User: The target is an HTH domain-containing protein from Bacteroides stercoris.

Target sequence: MADDEASTSKKIIMIINQDNNVPIERITNLLNINRRAVAKHMKRLQENGIICRVGGRAIGHWEIVKK

Starting minibinder sequence: PSEAEEKAIEKEADPIFDKRYEAAEKEIKEAVARAAQQQGQQQQQQQEINTIIINNKLADAAFPIYDQTIAEVRAERARR

Here is the predicted structure of the unmutated complex.
């Protein structure tokens, strides 16, 4: 189980910063959390405007939004 | 809605989310494989491109699967 919600979200941001097309499965392995938890945190990050998807419909990637 | 209730919802949602995610993954991989065969490209880089496409489509699918799964578990628990 991850330490807390904010810590997990910060770790995901760091992972995306290193690989802006990181698959969900790699995040589950790196953080030892399940797919549902990864989806929750990434969805929150996108809804809060911290990350966004950039690129074409078939080939996109995550960008970290500086605010 | 308490933090304990939210954790219970997530715990019940975990296996449902996994089954739905795996079904979407299979469907997406099959659709990508079919499209690649129709284009007739045989370059080694095609596997990397297909993987990127699959991951993007999975990211697009994961969020509505999360929303629907959580909402269904929450509604079911409210009827108990």
């Amino acid at each position: 189980m991850a330490d807390d919600e904010a810590s997990t979200s910060k770790k995901i941001i760091m992972i995306i910063n290193q690989d802006n097309n990181v698959p969900i499965e790699r995040i589950t392995n790196l953080l030892n959390i399940n797919r549902r938890a990864v989806a929750k945190h990434m969805k929150r990050l996108q809804e809060n405007g911290i990350i966004c998807r950039v690129g074409g419909r078939a080939i996109g990637h995550w960008e970290i939004v500086k605010k | 809605p308490s933090e304990a209730e939210e954790k219970a919802i997530e715990k019940e949602a975990d296996p449902i989310f996994d089954k739905r995610y795996e079904a979407a993954e299979k469907e997406i991989k099959e659709a990508v494989a079919r499209a690649a065969q129709q284009q007739g490209q045989q370059q080694q880089q095609q596997q990397e491109i297909n993987t990127i496409i699959i991951n993007n489509k999975l990211a697009d699918a994961a969020f509505p699967i999360y929303d629907q799964t959580i909402a269904e578990v929450r509604a079911e628990r409210a009827r108990r």

All structures and outcomes here are computed predictions, not laboratory measurements.

Binder Asp14 hydrogen-bonds to target Asn34 and forms a salt bridge with target Arg36. Is the Asp14Trp variant predicted to bind more tightly than the starting design?

Model: No, far less tightly. The prediction cannot place this variant on the target reliably, so its new contacts are unknown. Probably a bulky, uncharged ring is a poor substitute for a small acid serving two polar partners. The starting sequence remains the working design.

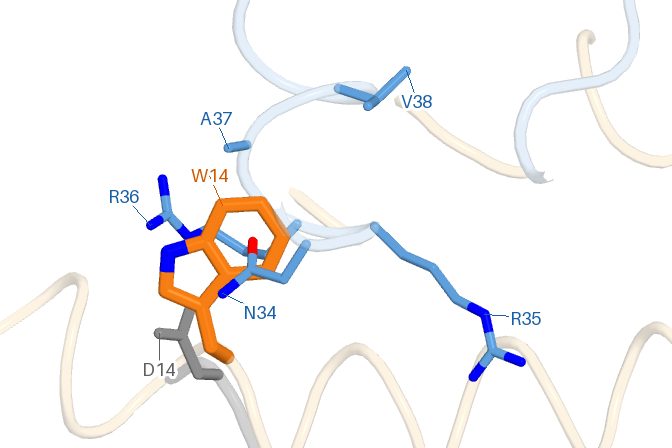
Asp14Trp laid onto the earlier pose near target Asn34 and Arg36, with the old side chain gray, the new one orange and target residues blue. These views use one predicted model apiece and draw its polar contacts as dashes; the description keeps to bonds found in a majority of the models.

User: Binder Phe63 rests against target Met42, Lys43, Gln46 and Trp62. After Phe63Leu, is the binder expected to attach better?

Model: No, about as before. Leucine reaches the same residues, and binder Tyr66 adds a contact with target Lys43. A smaller hydrophobic side chain seems adequate in this setting. The working design keeps Phe63.

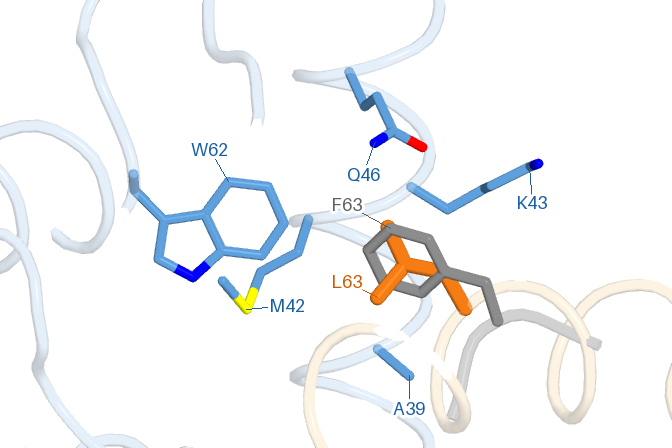
Phe63Leu beside target Met42, Lys43, Gln46 and Trp62.

User: Binder Ile49 only grazes target Ile59. Is Ile49Val modelled as a stronger binder or a weaker one?

Model: A stronger one. Valine makes no consistent contact with the target, so the contacts do not explain the gain. Ile49Val joins the working design.

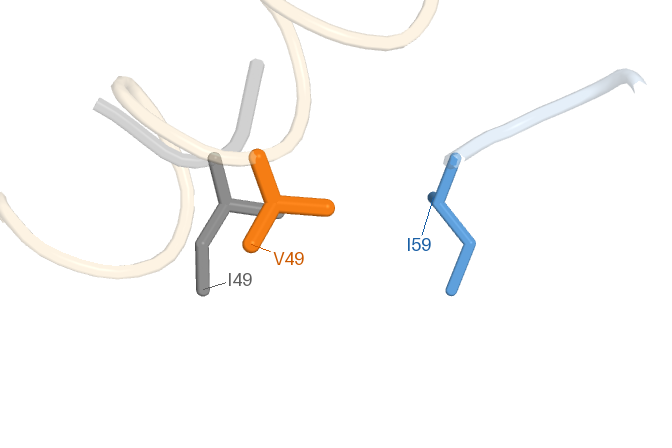
Ile49Val near target Ile59.

User: Binder Tyr66 lies against target Arg36 and Lys40. Does Tyr66Met improve predicted binding?

Model: No, it makes it worse. Methionine touches target Ala39, Lys40 and Lys43 but leaves Arg36. New contacts from binder Asp14 to target Arg36 and binder Phe63 to target Ala39 do not compensate. A broad aromatic ring may support these long, basic side chains better than a flexible chain does. Tyr66 stays.

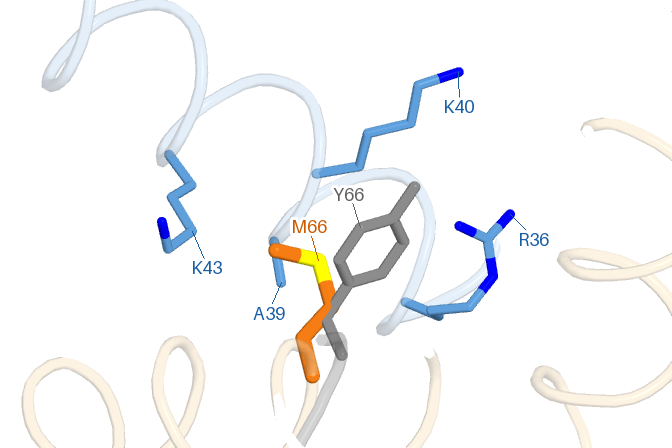
Tyr66Met among target Arg36, Ala39, Lys40 and Lys43.

User: Binder Glu22 forms a salt bridge with target Arg35. What is the computed binding outcome of Glu22Gln?

Model: No meaningful shift. Glutamine only brushes Arg35, while binder Asn56 gains contact with target Gly60. The salt bridge appears dispensable, perhaps because water competes for such charges. The mutation is not kept.

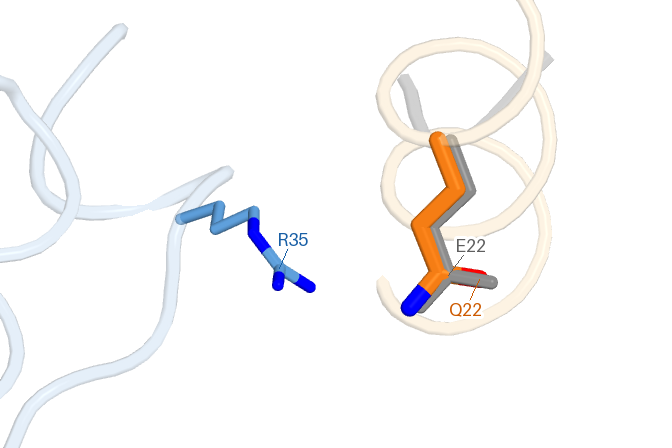
Glu22Gln beside target Arg35.

User: Binder Ala59 just reaches target Ile24, Arg53 and Trp62. Would Ala59Trp strengthen the modelled grip?

Model: Yes, greatly. Tryptophan settles against target Pro23, Ile24, Ile27, Val38, Met42 and Trp62, and hydrogen-bonds to the backbone of target Val22. Binder Tyr21 also gains contact with target Ile24, and binder Asn55 forms hydrogen bonds with target Asn21. The likely reason is that the ring fills a hydrophobic pocket that alanine leaves mostly empty. Ala59Trp is carried forward.

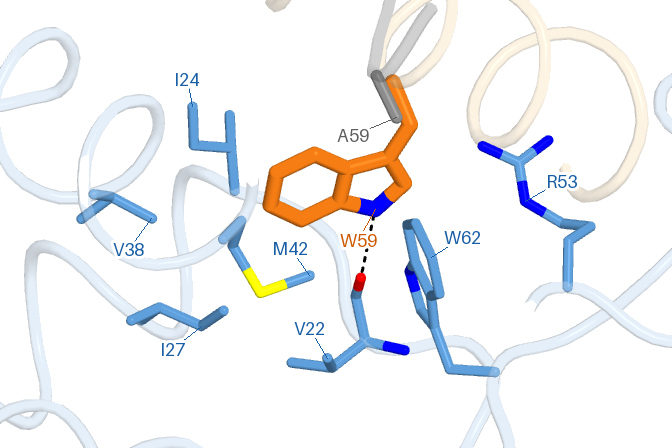
Ala59Trp among target Val22, Ile24, Ile27, Val38, Met42 and Trp62.

User: Binder Pro64 has no lasting contact with the target. Is the Pro64Glu variant predicted to bind more tightly than the working design?

Model: Yes, more tightly. Glutamate has no lasting contact either, so the effect looks indirect. The position lies within the binder's second helix, where proline cannot donate a backbone hydrogen bond. Replacing it may steady the stretch carrying Trp59, Phe63 and Tyr66. Pro64Glu is kept.

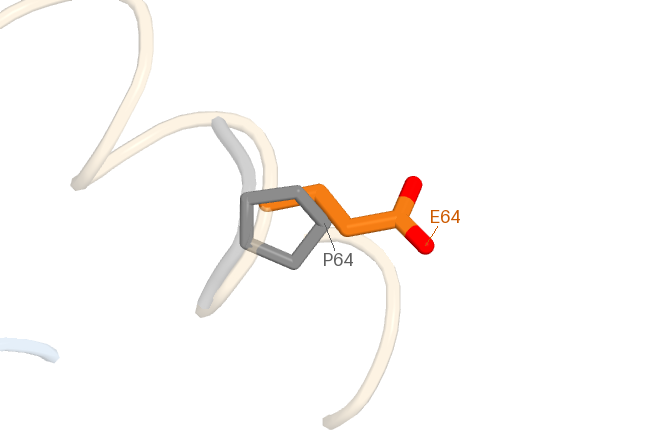
Pro64Glu, with no target residue close enough to be drawn.

User: Binder Trp59 fills the pocket around target Ile24 and Met42 and bonds to the target's Val22 backbone. After Trp59Met, is the binder expected to attach better?

Model: No, about as before. Methionine touches only Ile24 and Met42 and loses the hydrogen bond, while binder Ile52, Asn55 and Asn56 gain contacts with target Asn21. Partial hydrophobic filling, perhaps helped by those adjustments, seems sufficient. The working design retains Trp59.

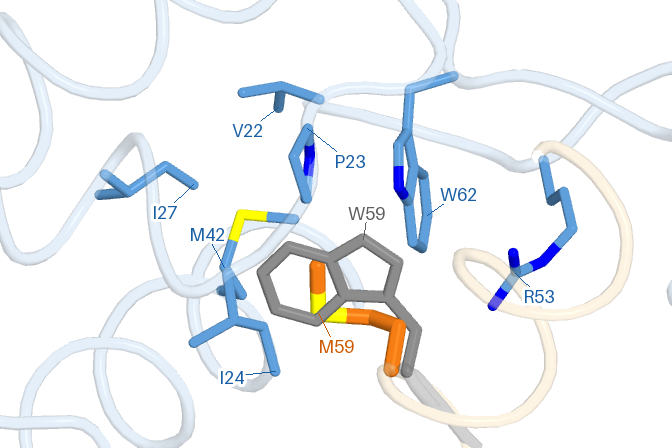
Trp59Met among target Val22, Ile24, Met42 and Trp62.

User: Binder Asp18 forms a salt bridge with target Arg35. Is Asp18Glu modelled as a stronger binder or a weaker one?

Model: Neither; it is predicted to bind equivalently. The longer acid keeps the bridge, binder Glu22 loses its own to Arg35, and binder Phe63 gains contacts with target Ala39 and Gln46. The exact arrangement of these acids seems to matter little. Asp18 stays.

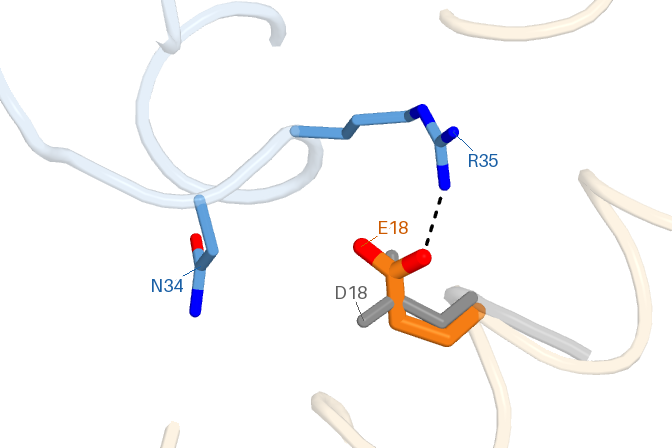
Asp18Glu beside target Asn34 and Arg35.

User: Binder Tyr21 leans on target Ile24 and Arg35. Does Tyr21Glu improve predicted binding?

Model: No, it makes it worse. Glutamate touches Arg35 and forms a salt bridge with it, but leaves Ile24. Binder Asp18 and Glu22 lose their bridges to Arg35, while binder Phe63 gains target Gln46. The mutation probably trades useful aromatic packing for an acid that merely competes with its neighbours. Tyr21 stays.

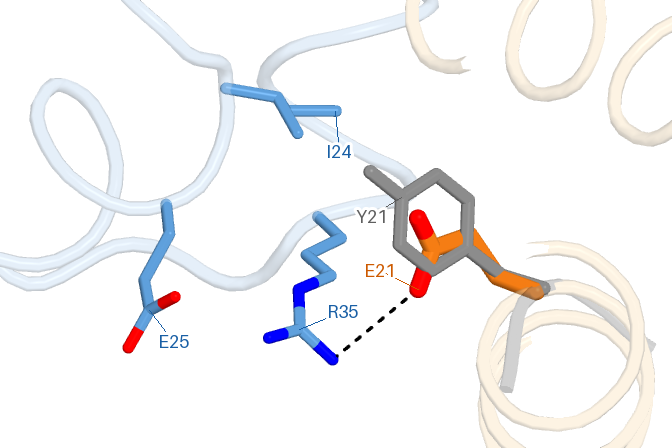
Tyr21Glu near target Ile24, Glu25 and Arg35.

User: Binder Glu22 still pairs with target Arg35 in the working design. What is the computed binding outcome of Glu22His?

Model: No meaningful shift. Histidine makes only glancing contact with Arg35, and binder Phe63 picks up target Gln46. As with glutamine, the negative charge here appears optional. The working design is unchanged.

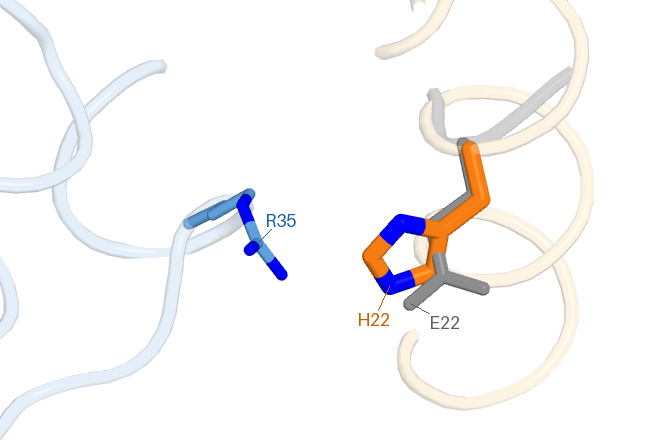
Glu22His beside target Arg35.

User: Binder Asn56 hydrogen-bonds to the backbone of target Ala58 and Gly60 and rests on Ala58. Would Asn56His strengthen the modelled grip?

Model: No, it weakens it. Histidine touches target Arg53 and Ala58, and its hydrogen bonds go to Arg53 and the backbone of target Arg57 instead. Asparagine's compact amide probably matches this loop's backbone in a way the larger ring cannot. Asn56 is retained.

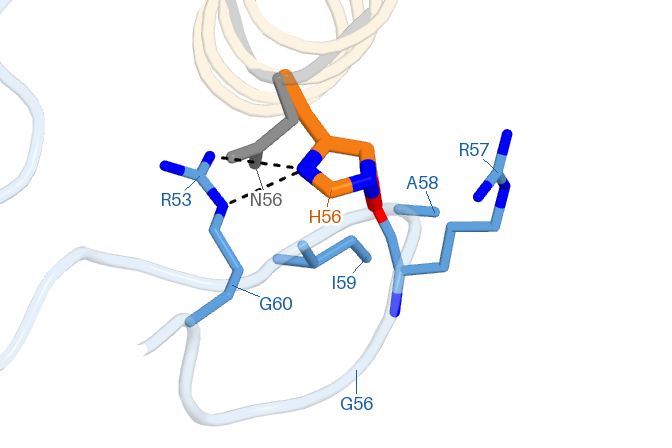
Asn56His beside target Arg53, Arg57, Ala58 and Gly60.

User: Binder Trp59 sits in the pocket that includes target Ile24, Met42 and Trp62. Is the Trp59Arg variant predicted to bind more tightly than the working design?

Model: No, less tightly. Arginine touches target Ile24, Arg53 and Trp62, bringing its positive charge close to that of Arg53. Binder Asn56 gains a hydrogen bond to Arg53, but binder Asp60 loses its salt bridge there. Binder Tyr21 also leaves target Ile24, and binder Asn55 loses its bond to the target's Asn21 backbone. Since methionine is tolerated, charge in a hydrophobic pocket is a likelier cause than loss of the ring. Trp59 stays.

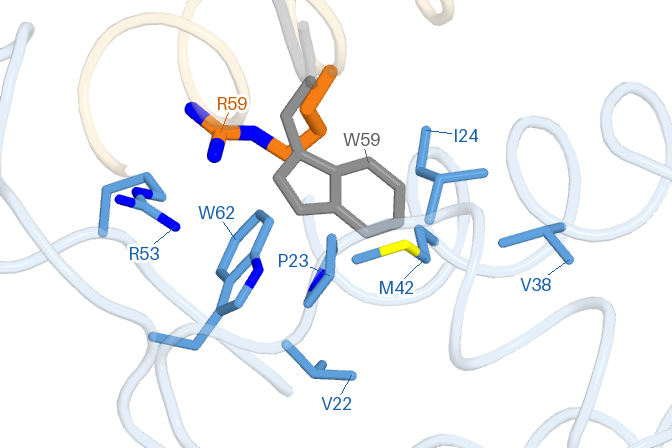
Trp59Arg among target Ile24, Met42, Arg53 and Trp62.

User: Glu22Ala removes the binder acid's salt bridge to target Arg35 along with most of its side chain. Does it improve predicted binding?

Model: No, it is roughly neutral. Alanine has no stable target contact. Together with glutamine and histidine, this suggests that position 22 contributes little. The mutation is not carried forward.

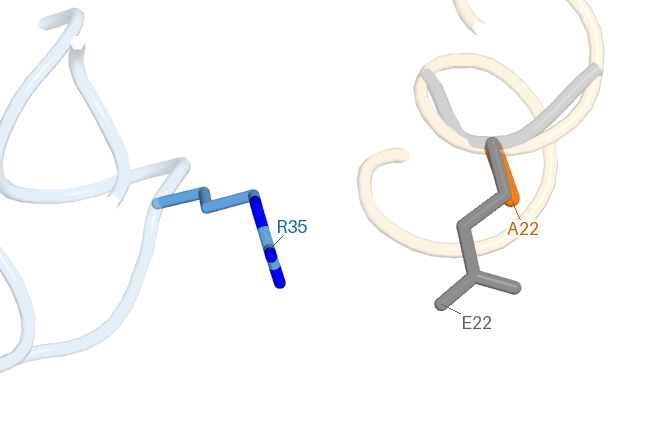
Glu22Ala near target Arg35.

User: Binder Glu3 makes no consistent contact with the target. What is the computed binding outcome of Glu3Trp?

Model: No meaningful shift. Tryptophan finds no consistent partner either. A large hydrophobic side chain presumably needs a matching surface within reach to help. Glu3 stays.

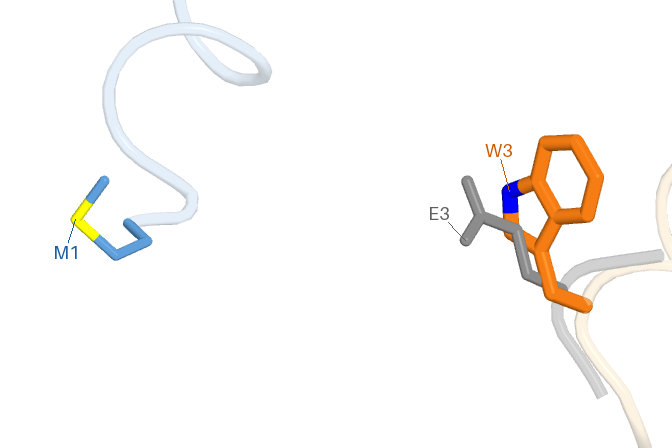
Glu3Trp near target Met1.

User: Binder Ala62 lightly touches target Ile24 and Ala39. Would Ala62Met strengthen the modelled grip?

Model: No, it weakens it greatly. Methionine presses against both residues, but binder Trp59 loses contact with target Pro23, and binder Asp67 loses its packing against target Lys43. There is probably little spare room here, so the longer side chain may push neighbouring parts of the interface out of place. Ala62 is retained.

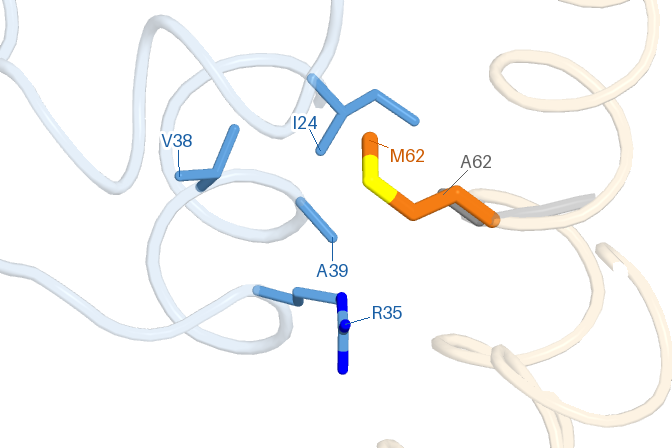
Ala62Met among target Ile24, Arg35, Val38 and Ala39.

User: Binder Phe63 now contacts target Met42, Lys43 and Trp62. In this background, is Phe63Leu predicted to bind more tightly than the working design?

Model: No, less tightly, although the same mutation is neutral in the starting design. Leucine keeps those partners and adds target Ala39. Binder Asn56 gains contact with target Gly60, and binder Asp67 comes near the like charge of target Glu47. That repulsion may contribute, or the ring may matter more in the altered interface. No variant isolates which retained mutation changes the response. Phe63 stays.

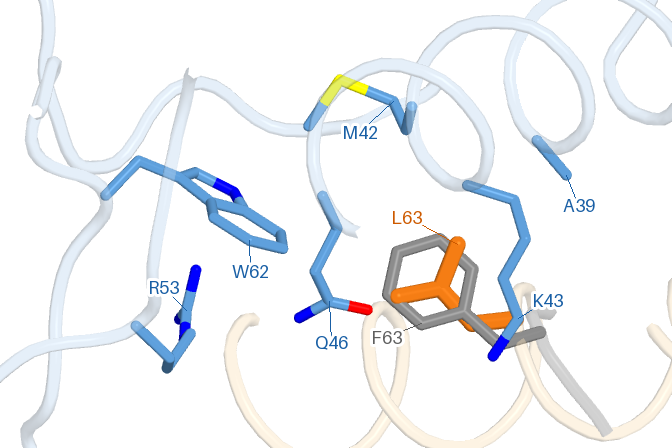
Phe63Leu beside target Ala39, Met42, Lys43 and Trp62.

User: Binder Asp18 pairs with target Arg35. Would Asp18Ala strengthen the modelled grip?

Model: No, predicted binding stays roughly where it is. Alanine makes no lasting contact, and binder Glu22 also loses its bridge to Arg35. Binder Tyr21 and Asp67 lose packing against target Ile24 and Lys43 respectively, while binder Phe63 gains target Ala39 and Gln46. Both Arg35 bridges therefore look dispensable, which suggests that Tyr21Glu suffers mainly from replacing the ring with a charge. Asp18 is retained.

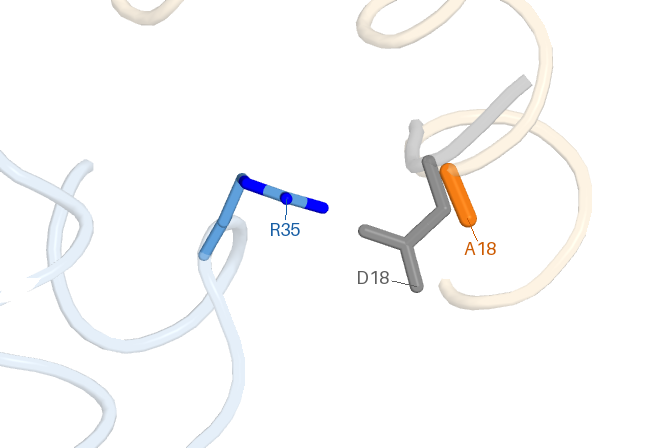
Asp18Ala near target Arg35.

User: Which design comes out best overall?

Model: The Ile49Val/Ala59Trp/Pro64Glu variant. It is predicted to bind far better than the starting design, and its interface is modelled with confidence.

Final sequence: PSEAEEKAIEKEADPIFDKRYEAAEKEIKEAVARAAQQQGQQQQQQQEVNTIIINNKLWDAAFEIYDQTIAEVRAERARR

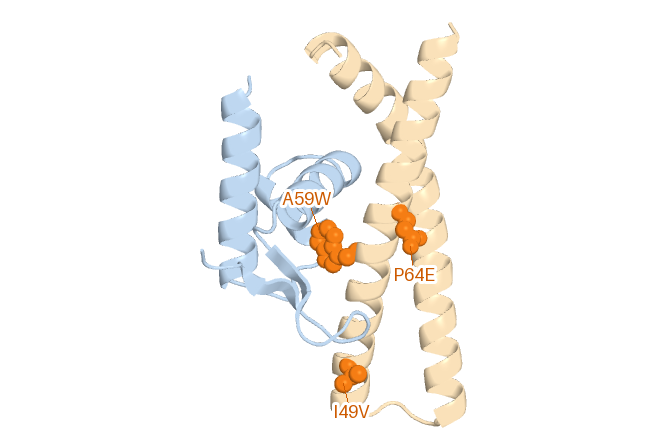
The whole final complex, with the target pale blue, the binder pale orange and the Ile49Val/Ala59Trp/Pro64Glu side chains as orange spheres.

User: What does this target want from a binder?

Model: The predictions favor a sizeable hydrophobic side chain at binder position 59, in the pocket around target Ile24 and Met42. Tryptophan gives the large gain, and methionine does about as well. Around it they favor a small alanine at binder position 62, aromatic rings at 21, 63 and 66, and asparagine at 56 to meet the backbone of target Ala58 and Gly60. Binder Asp14, facing target Asn34 and Arg36, looks worth keeping, though tryptophan is its only comparison. Valine at binder position 49 and glutamate in place of the helical proline at 64 help without direct contact.

Binder positions 3, 18 and 22 tolerate the substitutions tried, so the salt bridges to target Arg35 deserve low priority. The predictions argue against bulk at binder positions 14 and 62, positive charge at 59 beside target Arg53, and an acid in place of the ring at 21.